User: The target is the CHRD domain-containing protein from Pedobacter, and the binder is a 73-residue minibinder.
Target sequence: MPVLALLFFSACKKEVYTSEIYIRKQWKVDLSAAKITPTIAGRTDHAVAVLYLMDNNELHYDVYFDQPLQNGDVPGAVKINLGAAGANGAVLIDLKNPAFDTNRESKGSLIIDAQTANALTNQSNYLVVVSQQQAAGLVRGQVNN
Starting binder, the first parent sequence: DEDDEEYYISKMDLESFEVKSEEEALEKIKEIVDEYRKKYGDKVSKNPVYNIFAFSPDRFYVHLPIIYKEKVN

Co-folded model of the target and the binder:
């Protein structure tokens, strides 16, 4: 006697997740003009940032200036560079010139390669935001010490 | 049968806002998470992560990543 009549006919839809993501690591960063090297005069600008490195190597970022920029300055490019506190180094990740909105906030994401993700998590590196008046950098904060 | 498959992709939305107290922050976090769960049901992460920055006793900045799965049409 064939047993084929006992087969489970599943009419249930099968959910297929083409990607599952979770936060692999996050960073909270305080950026200040005081941490720019060499020292810039007359600036006390401050920002905060959050970075999320996802398990699929998406890097999400949010940079927020908690006060209007001094002197009518305009924020520009956001970069992550290699380097210990007080030292300048090579660009690790160029976030280019993400537009800051009317709330002085810039959000974005990009996919980075495994070597870059490893450097971000394991080497000294820092965030820097440039501005029109401070093209070499306005505010800086270490991501990894 | 491949005709019975529904495809989903994970997404992350970054919600952010300023409030006057930590209590207000937690209330607004709950409101935002509830809105996502109303729309996406059990496809929203169960344990949302958030970050709170205190700029002064009455200025708090909240950063709330919402991870969820969205059906691919």
């Amino acid at each position: 006697m064939p047993v084929l009549a006992l087969l489970f006919f599943s009419a249930c839809k099968k959910e297929v997740y083409t990607s599952e993501i979770y936060i692999r690591k996050q960073w909270k960063v305080d950026l200040s003009a005081a941490k720019i090297t060499p020292t810039i005069a007359g600036r006390t600008d401050h920002a905060v940032a959050v970075l999320y490195l996802m398990d699929n190597n998406e890097l999400h970022y949010d940079v927020y200036f908690d006060q209007p920029l001094q002197n009518g300055d305009v924020p520009g490019a956001v970069k992550i560079n290699l380097g210990a506190a007080g030292a300048n180094g090579a660009v690790l990740i160029d976030l280019k010139n993400p537009a800051f909105d009317t709330n002085r906030e810039s959000k974005g994401s990009l996919i980075i390669d495994a070597q870059t993700a490893n450097a971000l998590t394991n080497q000294s590196n820092y965030l820097v935001v440039v501005s029109q008046q401070q093209a070499a950098g306005l505010v800086r904060g270490q991501v990894n010490n | 049968d491949e005709d019975d498959e529904e495809y989903y992709i994970s997404k992350m939305d970054l919600e952010s806002f300023e409030v006057k107290s930590e209590e207000e922050a937690l209330e607004k976090i709950k409101e935002i998470v509830d809105e996502y769960r109303k729309k996406y049901g059990d496809k929203v992460s169960k344990n949302p992560v958030y970050n709170i920055f205190a700029f002064s006793p009455d200025r708090f900045y909240v950063h709330l990543p919402i991870i969820y799965k969205e059906k691919v049409n």
Structures and outcomes here are both computed, so any change in binding is a prediction, not a measurement. Take p.Arg59Lys first. What does it do?

Reply: Arg59 opens the binder's third strand. Its side chain hydrogen-bonds to the backbone of the target's Asp66, and its positive charge lies close to another, the target's Arg104. The mutant is inferior by the score, so the parent sequence stays as it is. Lys59 keeps the hydrogen bond, rests against Asp66 and still sits near Arg104. Elsewhere, the binder's Asn51 gains a hydrogen bond to the target's Lys28, while Tyr61 loses its packing on Val48. These contacts don't clearly explain the drop.

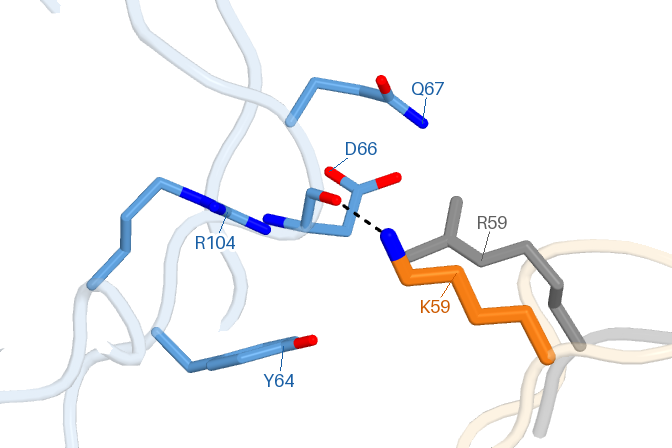
p.Arg59Lys, with the old side chain in gray, the new one in orange and the target's Tyr64, Asp66, Gln67 and Arg104 in blue. These views use one predicted model apiece and draw its polar contacts as dashes; the discussion ignores those that don't recur across predictions.

User: What about p.Met12Ile, in the first strand?

Reply: Met12 lies against three target residues, Tyr52, Met54 and His60. With isoleucine there, the mutant is a far poorer predicted binder, and the parent is kept. The binder shifts on the target. Ile12 still reaches Met54 and His60 but no longer Tyr52, and further along the strand Glu5 loses Val16 and Glu6 loses both its packing and its salt bridge with Lys13. Ile9 picks up Tyr22 and Met54, and Asn51 picks up Val50, without making up the difference. A likely reason is that the shorter, branched side chain can't cover the same surface as methionine.

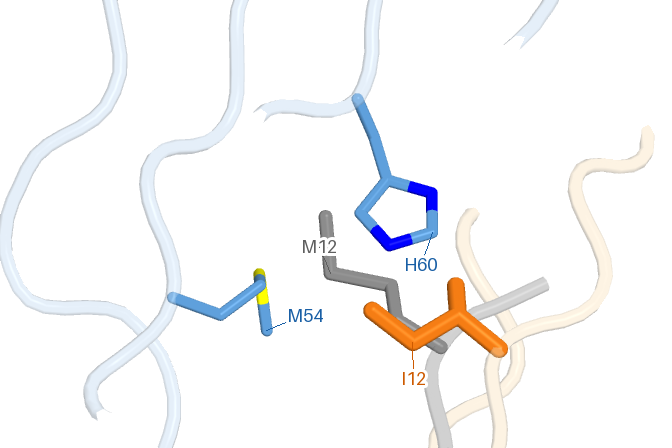
p.Met12Ile, with the old binder laid onto the new pose and the target's Met54 and His60 shown.

User: And p.Met12Phe at the same position?

Reply: The comparison is again with Met12 and its contacts with Tyr52, Met54 and His60. This time the mutant is level with the parent by the score, and the parent is retained. Phe12 touches all three of those target residues. Leu14 also gains contact with Asp62, while Tyr61 loses Val48. Phenylalanine is large and nonpolar, as methionine is, which probably lets it stand in.

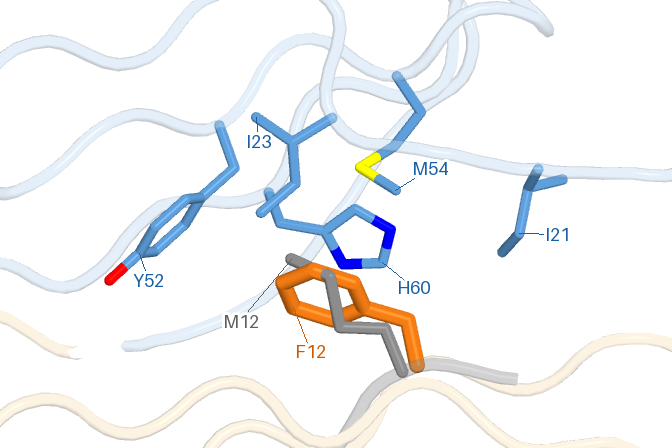
p.Met12Phe, with the target's Ile21, Ile23, Tyr52, Met54 and His60.

User: Moving to the third strand, what happens with p.His63Trp?

Reply: His63 packs on the target's Val50, Tyr52 and Asp62, and hydrogen-bonds to the last two. The tryptophan mutant falls far behind in the prediction, so His63 stays. The model doesn't settle on a reliable placement for this binder, which leaves no new contacts to read. The size of the tryptophan ring may be the trouble in a spot already hemmed in by three target residues.

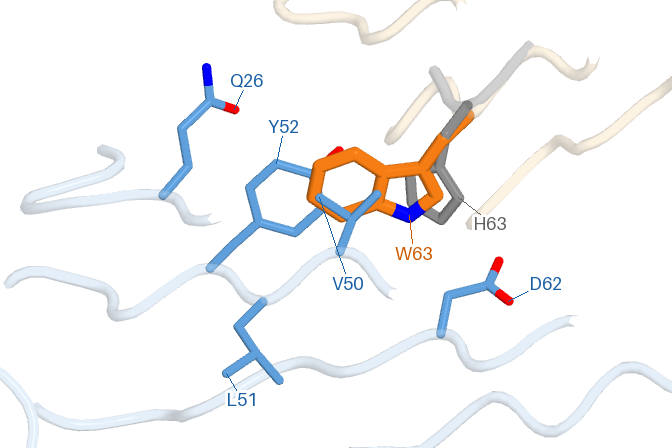
p.His63Trp, laid onto the parent's pose, with the target's Gln26, Val50, Leu51, Tyr52 and Asp62.

User: How does p.Ser16Glu fare?

Reply: Ser16, in the first strand, hydrogen-bonds to the target's Glu105 and Lys107, one negative and one positive residue. By the score the mutant is inferior by a wide margin, and serine is kept. Again the predicted placement is too uncertain to interpret. A bulkier, negatively charged side chain next to Glu105 could be unfavorable, although Lys107 might be expected to welcome it, so the cause stays open.

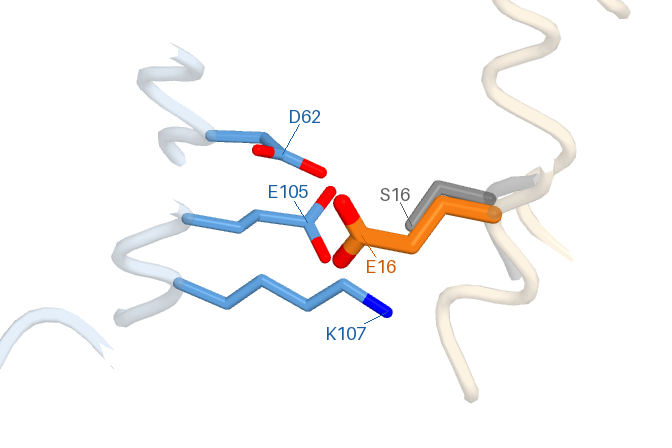
p.Ser16Glu, laid onto the parent's pose, with the target's Asp62, Glu105 and Lys107.

User: Back to position 12, then: p.Met12Tyr?

Reply: Methionine's three partners are still Tyr52, Met54 and His60. The tyrosine mutant is a much poorer predicted binder, and the parent is unchanged. Tyr12 keeps Met54 and His60 but loses Tyr52, just as isoleucine does, whereas phenylalanine holds all three. Contact with Tyr52 therefore seems to matter here. Tyrosine's added hydroxyl, a polar group in a largely nonpolar contact, may be what separates it from phenylalanine.

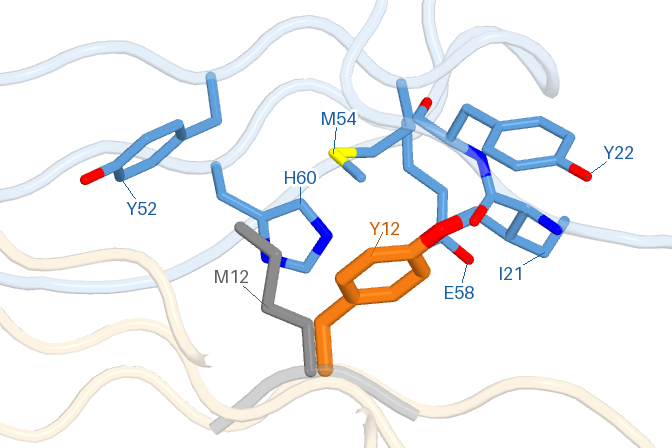
p.Met12Tyr, with the target's Ile21, Tyr22, Tyr52, Met54, Glu58 and His60.

User: What does p.Pro48Ile do?

Reply: Pro48 sits in the loop before the second strand and has no lasting contact with the target. The mutant comes out ahead in the prediction, so Ile48 joins the parent sequence from here on. Ile48 doesn't settle against the target either, so the interface offers no explanation. The benefit may arise within the binder itself, but nothing in the contacts shows how.

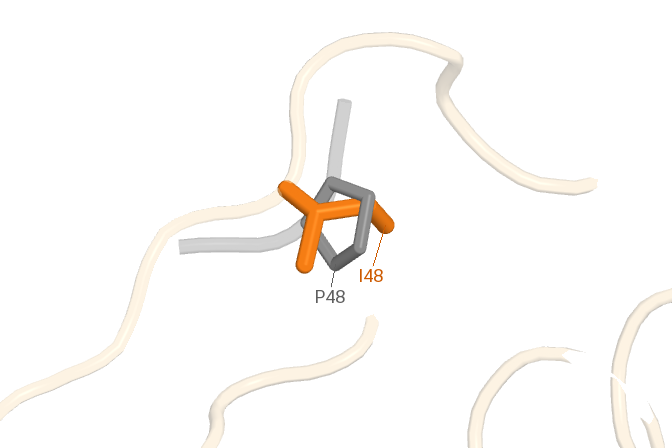
p.Pro48Ile, where no target residue is close enough to be drawn.

User: With Ile48 in place, what about p.Glu6Arg?

Reply: Glu6 belongs to the first strand, whose backbone pairs with the target's; its own backbone bonds with Lys14 and Val16. Its side chain packs on Lys13 and lies near the like-charged Glu15. The mutant scores about the same as the parent, which is not replaced. That is surprising, because Arg6 keeps only a faint contact with Val16. The backbone pairing at residue 6 goes, as do Tyr8's pairing with Val16 and the salt bridge between the binder's Lys43 and Glu15. The contacts alone would suggest a loss, and they don't show what offsets it.

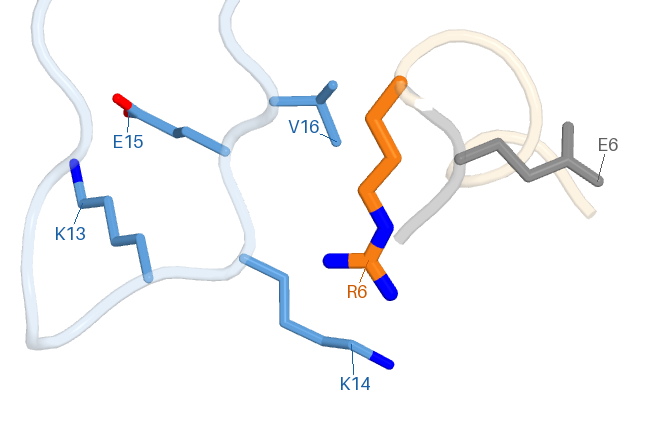
p.Glu6Arg, with the target's Lys13, Lys14, Glu15 and Val16.

User: Position 63 again, this time p.His63Ser?

Reply: In the current parent, His63 still packs on Val50, Tyr52 and Asp62 and hydrogen-bonds to Tyr52 and Asp62. Serine makes the mutant superior by the score, and Ser63 is carried forward. It touches less than histidine did, packing on Val50 and hydrogen-bonding to Tyr52. Its neighbors rearrange: Tyr61 now packs on Asp62 instead of Val48, and Pro65 reaches Ile23. Set beside the tryptophan result, this suggests that a small side chain suits the site, perhaps by leaving room for the residues around it.

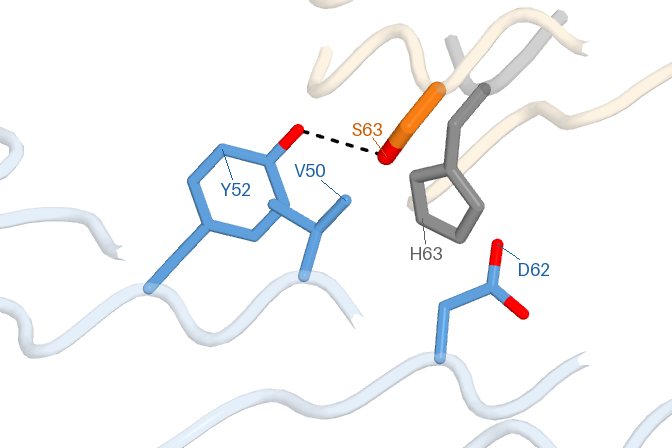
p.His63Ser, with the target's Val50, Tyr52 and Asp62.

User: And p.Leu64Gln, right next door?

Reply: Leu64 has only a slight contact with the target, at Tyr52. Even so, the mutant is far behind in the prediction, and leucine stays. No dependable placement emerges for the glutamine version. Since Leu64 does so little at the interface, its job may be to pack inside the binder, where a polar glutamine would fit badly. That is an inference, as the target contacts can't confirm it.

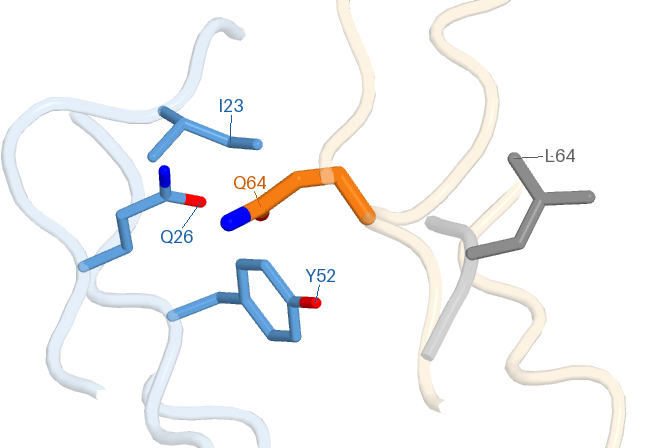
p.Leu64Gln, laid onto the parent's pose, with the target's Ile23, Gln26 and Tyr52.

User: What of p.Glu18His, at the end of the first strand?

Reply: Glu18 hydrogen-bonds to the target's Tyr64. The histidine mutant is a poorer predicted binder, so the parent keeps glutamate. His18 hardly meets Tyr64, and Ser63 loses its packing on Val50. There are gains too: Arg59 forms a salt bridge with Asp66 and no longer crowds Arg104, and Tyr61 packs on Glu105. The lost hydrogen bond to Tyr64 is the likeliest reason for the drop.

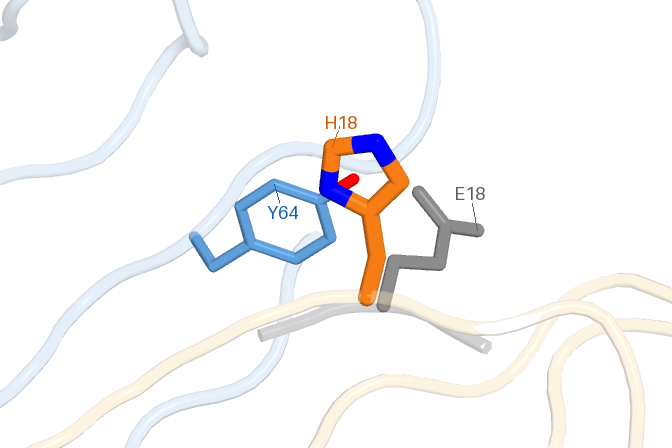
p.Glu18His, with the target's Tyr64.

User: Now three mutations together: p.Ile9Glu, p.Phe53Tyr and p.Phe55Leu.

Reply: Ile9, in the first strand, packs on Thr18. In the second strand, Phe53 covers Lys28, Val48 and Val50, and Phe55 covers Val48, Tyr64 and Asp66. The triple mutant is neither ahead nor behind to any real degree, and the parent stands. Glu9 has little left of the Thr18 contact. Tyr53 gives up Val50 but gains a hydrogen bond to Asp30, and Leu55 gives up Tyr64. Tyr61 regains Val48, while Ile52's backbone loses its hydrogen bond to Lys28. Gains and losses may cancel, but the three effects can't be separated.

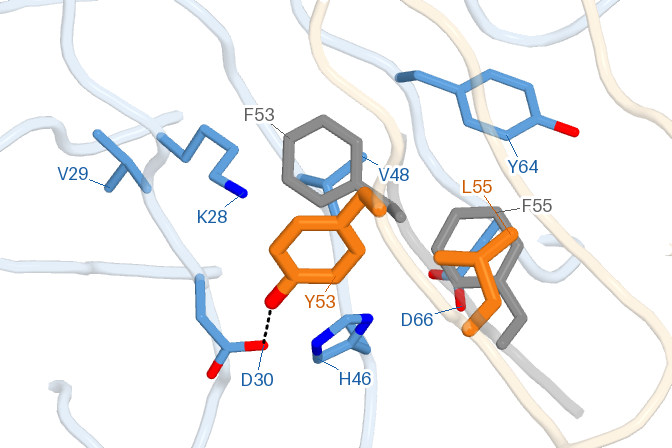
p.Phe53Tyr and p.Phe55Leu, with the target's Lys28, Val29, Asp30, His46, Val48, Tyr64 and Asp66.

User: Another set of three: p.Glu5Tyr, p.Tyr61Phe and p.Val72Ile.

Reply: Glu5 starts the first strand, packing on Lys14 and Val16 and forming a salt bridge with Lys14. Tyr61, in the third strand, packs on Asp62 and Tyr64 and hydrogen-bonds to Asp62 and Glu105. Val72, near the chain's end, has no steady target contact. Together the changes give a better predicted binder, and all three enter the parent sequence. Tyr5 keeps the packing without the salt bridge. Phe61 has no hydrogen bonds but packs on Val48, Asp62, Tyr64 and Glu105, while Ile72 still has no steady partner. Ser10 loses a hydrogen bond to the backbone of Ser19, and Val49 loses Ile23. Broader aromatic packing may help, but no single mutation can claim the gain.

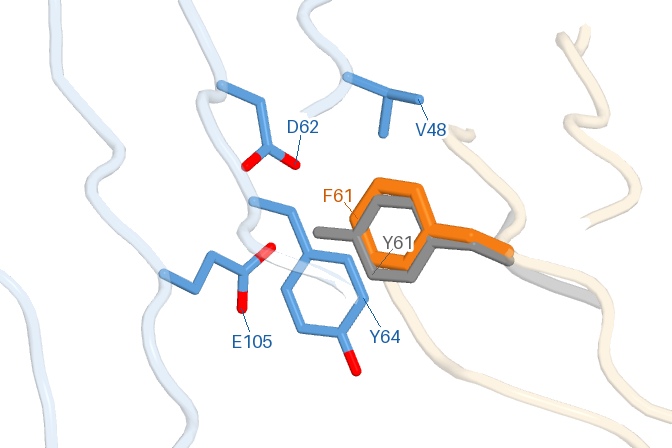
p.Tyr61Phe, with the target's Val48, Asp62, Tyr64 and Glu105.

User: In that new parent, what does p.Pro65Asp do?

Reply: Pro65 is in the third strand, packed on the target's Ile23 and Tyr52. The mutant is far inferior by the score, and proline is retained. The binder shifts. Asp65 stays on Tyr52 and hydrogen-bonds to it, but Ile23 is lost. So are hydrogen bonds from Ser10 to the backbone of Ile21, from Ser45 to Glu20 and from Ser63 to Tyr52. A charged side chain is probably a poor match for a place where proline met nonpolar Ile23.

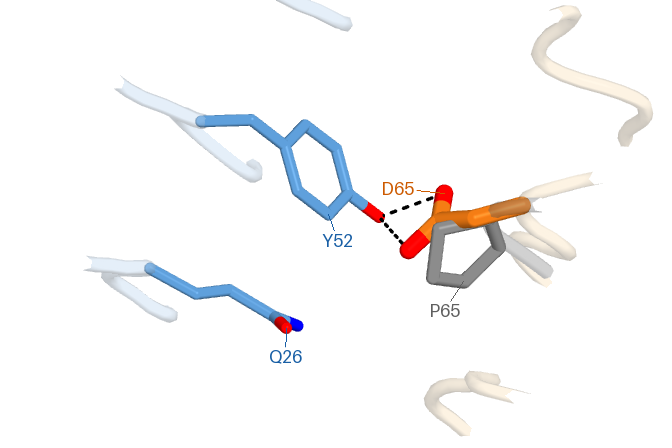
p.Pro65Asp, with the old binder laid onto the new pose and the target's Gln26 and Tyr52 shown.

User: Next, p.Glu6His, p.Ser16Phe and p.Asn51Phe as one mutant.

Reply: Glu6 packs on Lys13, near Glu15, with its backbone paired to Lys14 and Val16. Ser16 hydrogen-bonds to Glu105 and Lys107. Asn51, in the second strand, packs on Lys28 and hydrogen-bonds to Tyr52. The combination trails the parent by a large margin and is not adopted. His6 keeps the backbone pairing but not Lys13. Phe16 swaps its hydrogen bonds for packing on Asp62, Tyr64 and Glu105, and Phe51 packs on Gln26 and Tyr52. Glu18 loses its packing on Tyr64, and Ser45 its bond to Glu20; Ser10 trades the backbone of Ile21 for that of Ser19. Replacing polar partners with nonpolar rings at 16 and 51 is a plausible cause, though the blame can't be divided.

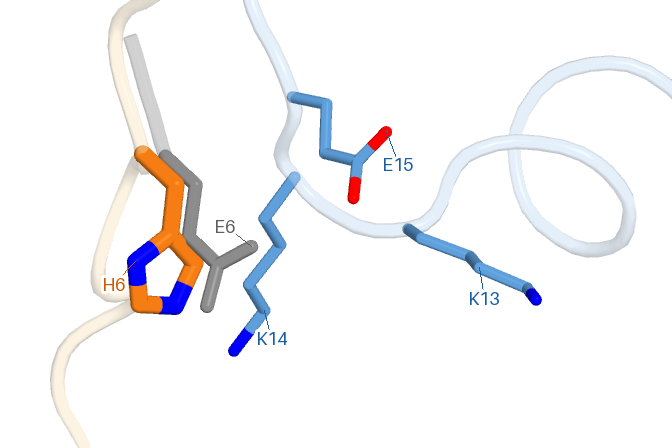
p.Glu6His, with the target's Lys13, Lys14 and Glu15.

User: Does p.Leu64Gln behave any differently in this newer parent?

Reply: Leu64 still makes just a light contact with Tyr52. The mutant is once more a far poorer predicted binder, and leucine remains. As before, the model can't place it with confidence. The same result in two backgrounds strengthens the case for a nonpolar residue here, though the reason still has to be inferred.

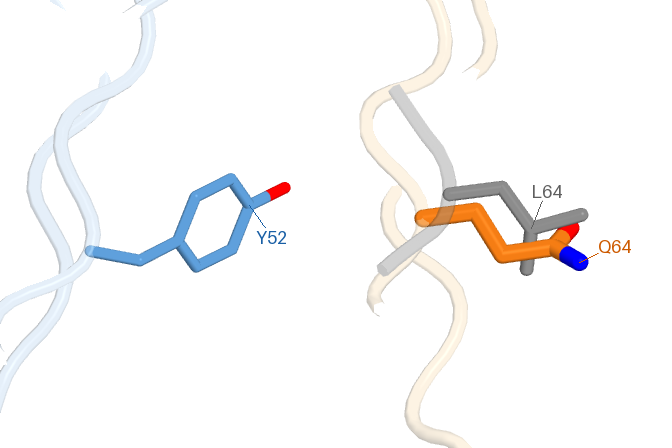
p.Leu64Gln in the newer parent, laid onto that parent's pose, with the target's Tyr52.

User: And p.Asp4Glu, just ahead of the first strand?

Reply: Asp4 meets the target through its backbone, which pairs with that of Lys14. The mutant and the parent are about even in the prediction, so the parent stays. Glu4 keeps the backbone pairing. Ile67 gains Ile21, while Ser10 loses its bond to that residue's backbone and Ser45 loses Glu20. Both side chains are acidic and the contact runs through the backbone, so a small effect makes sense.

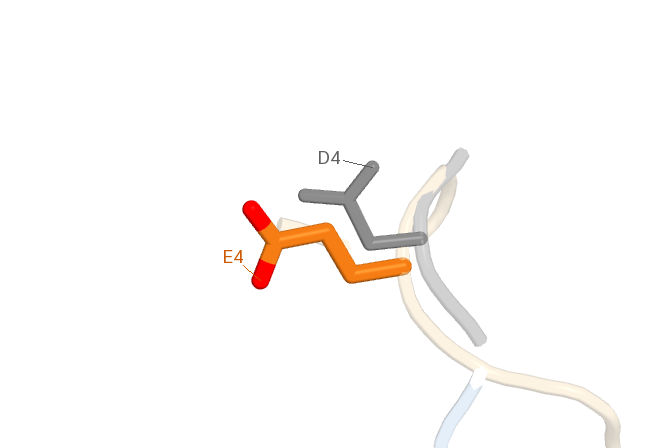
p.Asp4Glu, where no target residue is close enough to be drawn.

User: Which sequence is best overall, then?

Reply: It is the parent that took in p.Glu5Tyr, p.Tyr61Phe and p.Val72Ile, on top of p.Pro48Ile and p.His63Ser. It is far superior to the starting binder by the score, and its predicted interface is confident.
Best design: DEDDYEYYISKMDLESFEVKSEEEALEKIKEIVDEYRKKYGDKVSKNIVYNIFAFSPDRFFVSLPIIYKEKIN

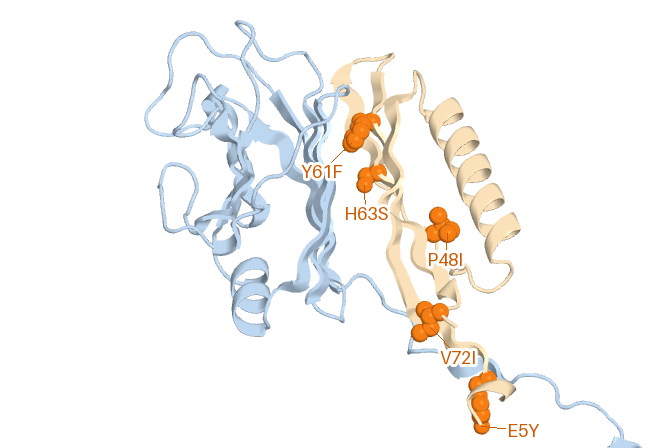
The whole complex, with the target in pale blue, the binder in pale orange and the side chains that differ from the start as orange spheres.

User: So what does this target want from a binder?

Reply: The predictions favor a first strand whose backbone pairs with the target around Lys14 to Thr18, with side chains chosen by position. At 12, a large nonpolar residue that reaches Tyr52, Met54 and His60 is favored: methionine and phenylalanine are equivalent, while isoleucine and tyrosine lose Tyr52 and fall far behind. At 16, small, polar serine suits Glu105 and Lys107; glutamate fails there, and phenylalanine fails in a combination. At 18, glutamate's hydrogen bond to Tyr64 is worth keeping.

In the third strand, arginine is preferred to lysine at 59, small serine to histidine at 63, and tryptophan at 63 is best avoided. Position 64 should stay nonpolar despite its slight target contact, and 65 should keep proline rather than take on a charge. Aromatic residues at 5 and 61 look promising, but they arrived together with the change at 72, so their separate value is unknown.

Some places are forgiving: glutamate works as well as aspartate at 4, and arginine as well as glutamate at 6. Counting contacts is also an unreliable guide. Serine at 63 touches less than histidine yet scores better, and isoleucine at 48 helps without a steady target contact at all.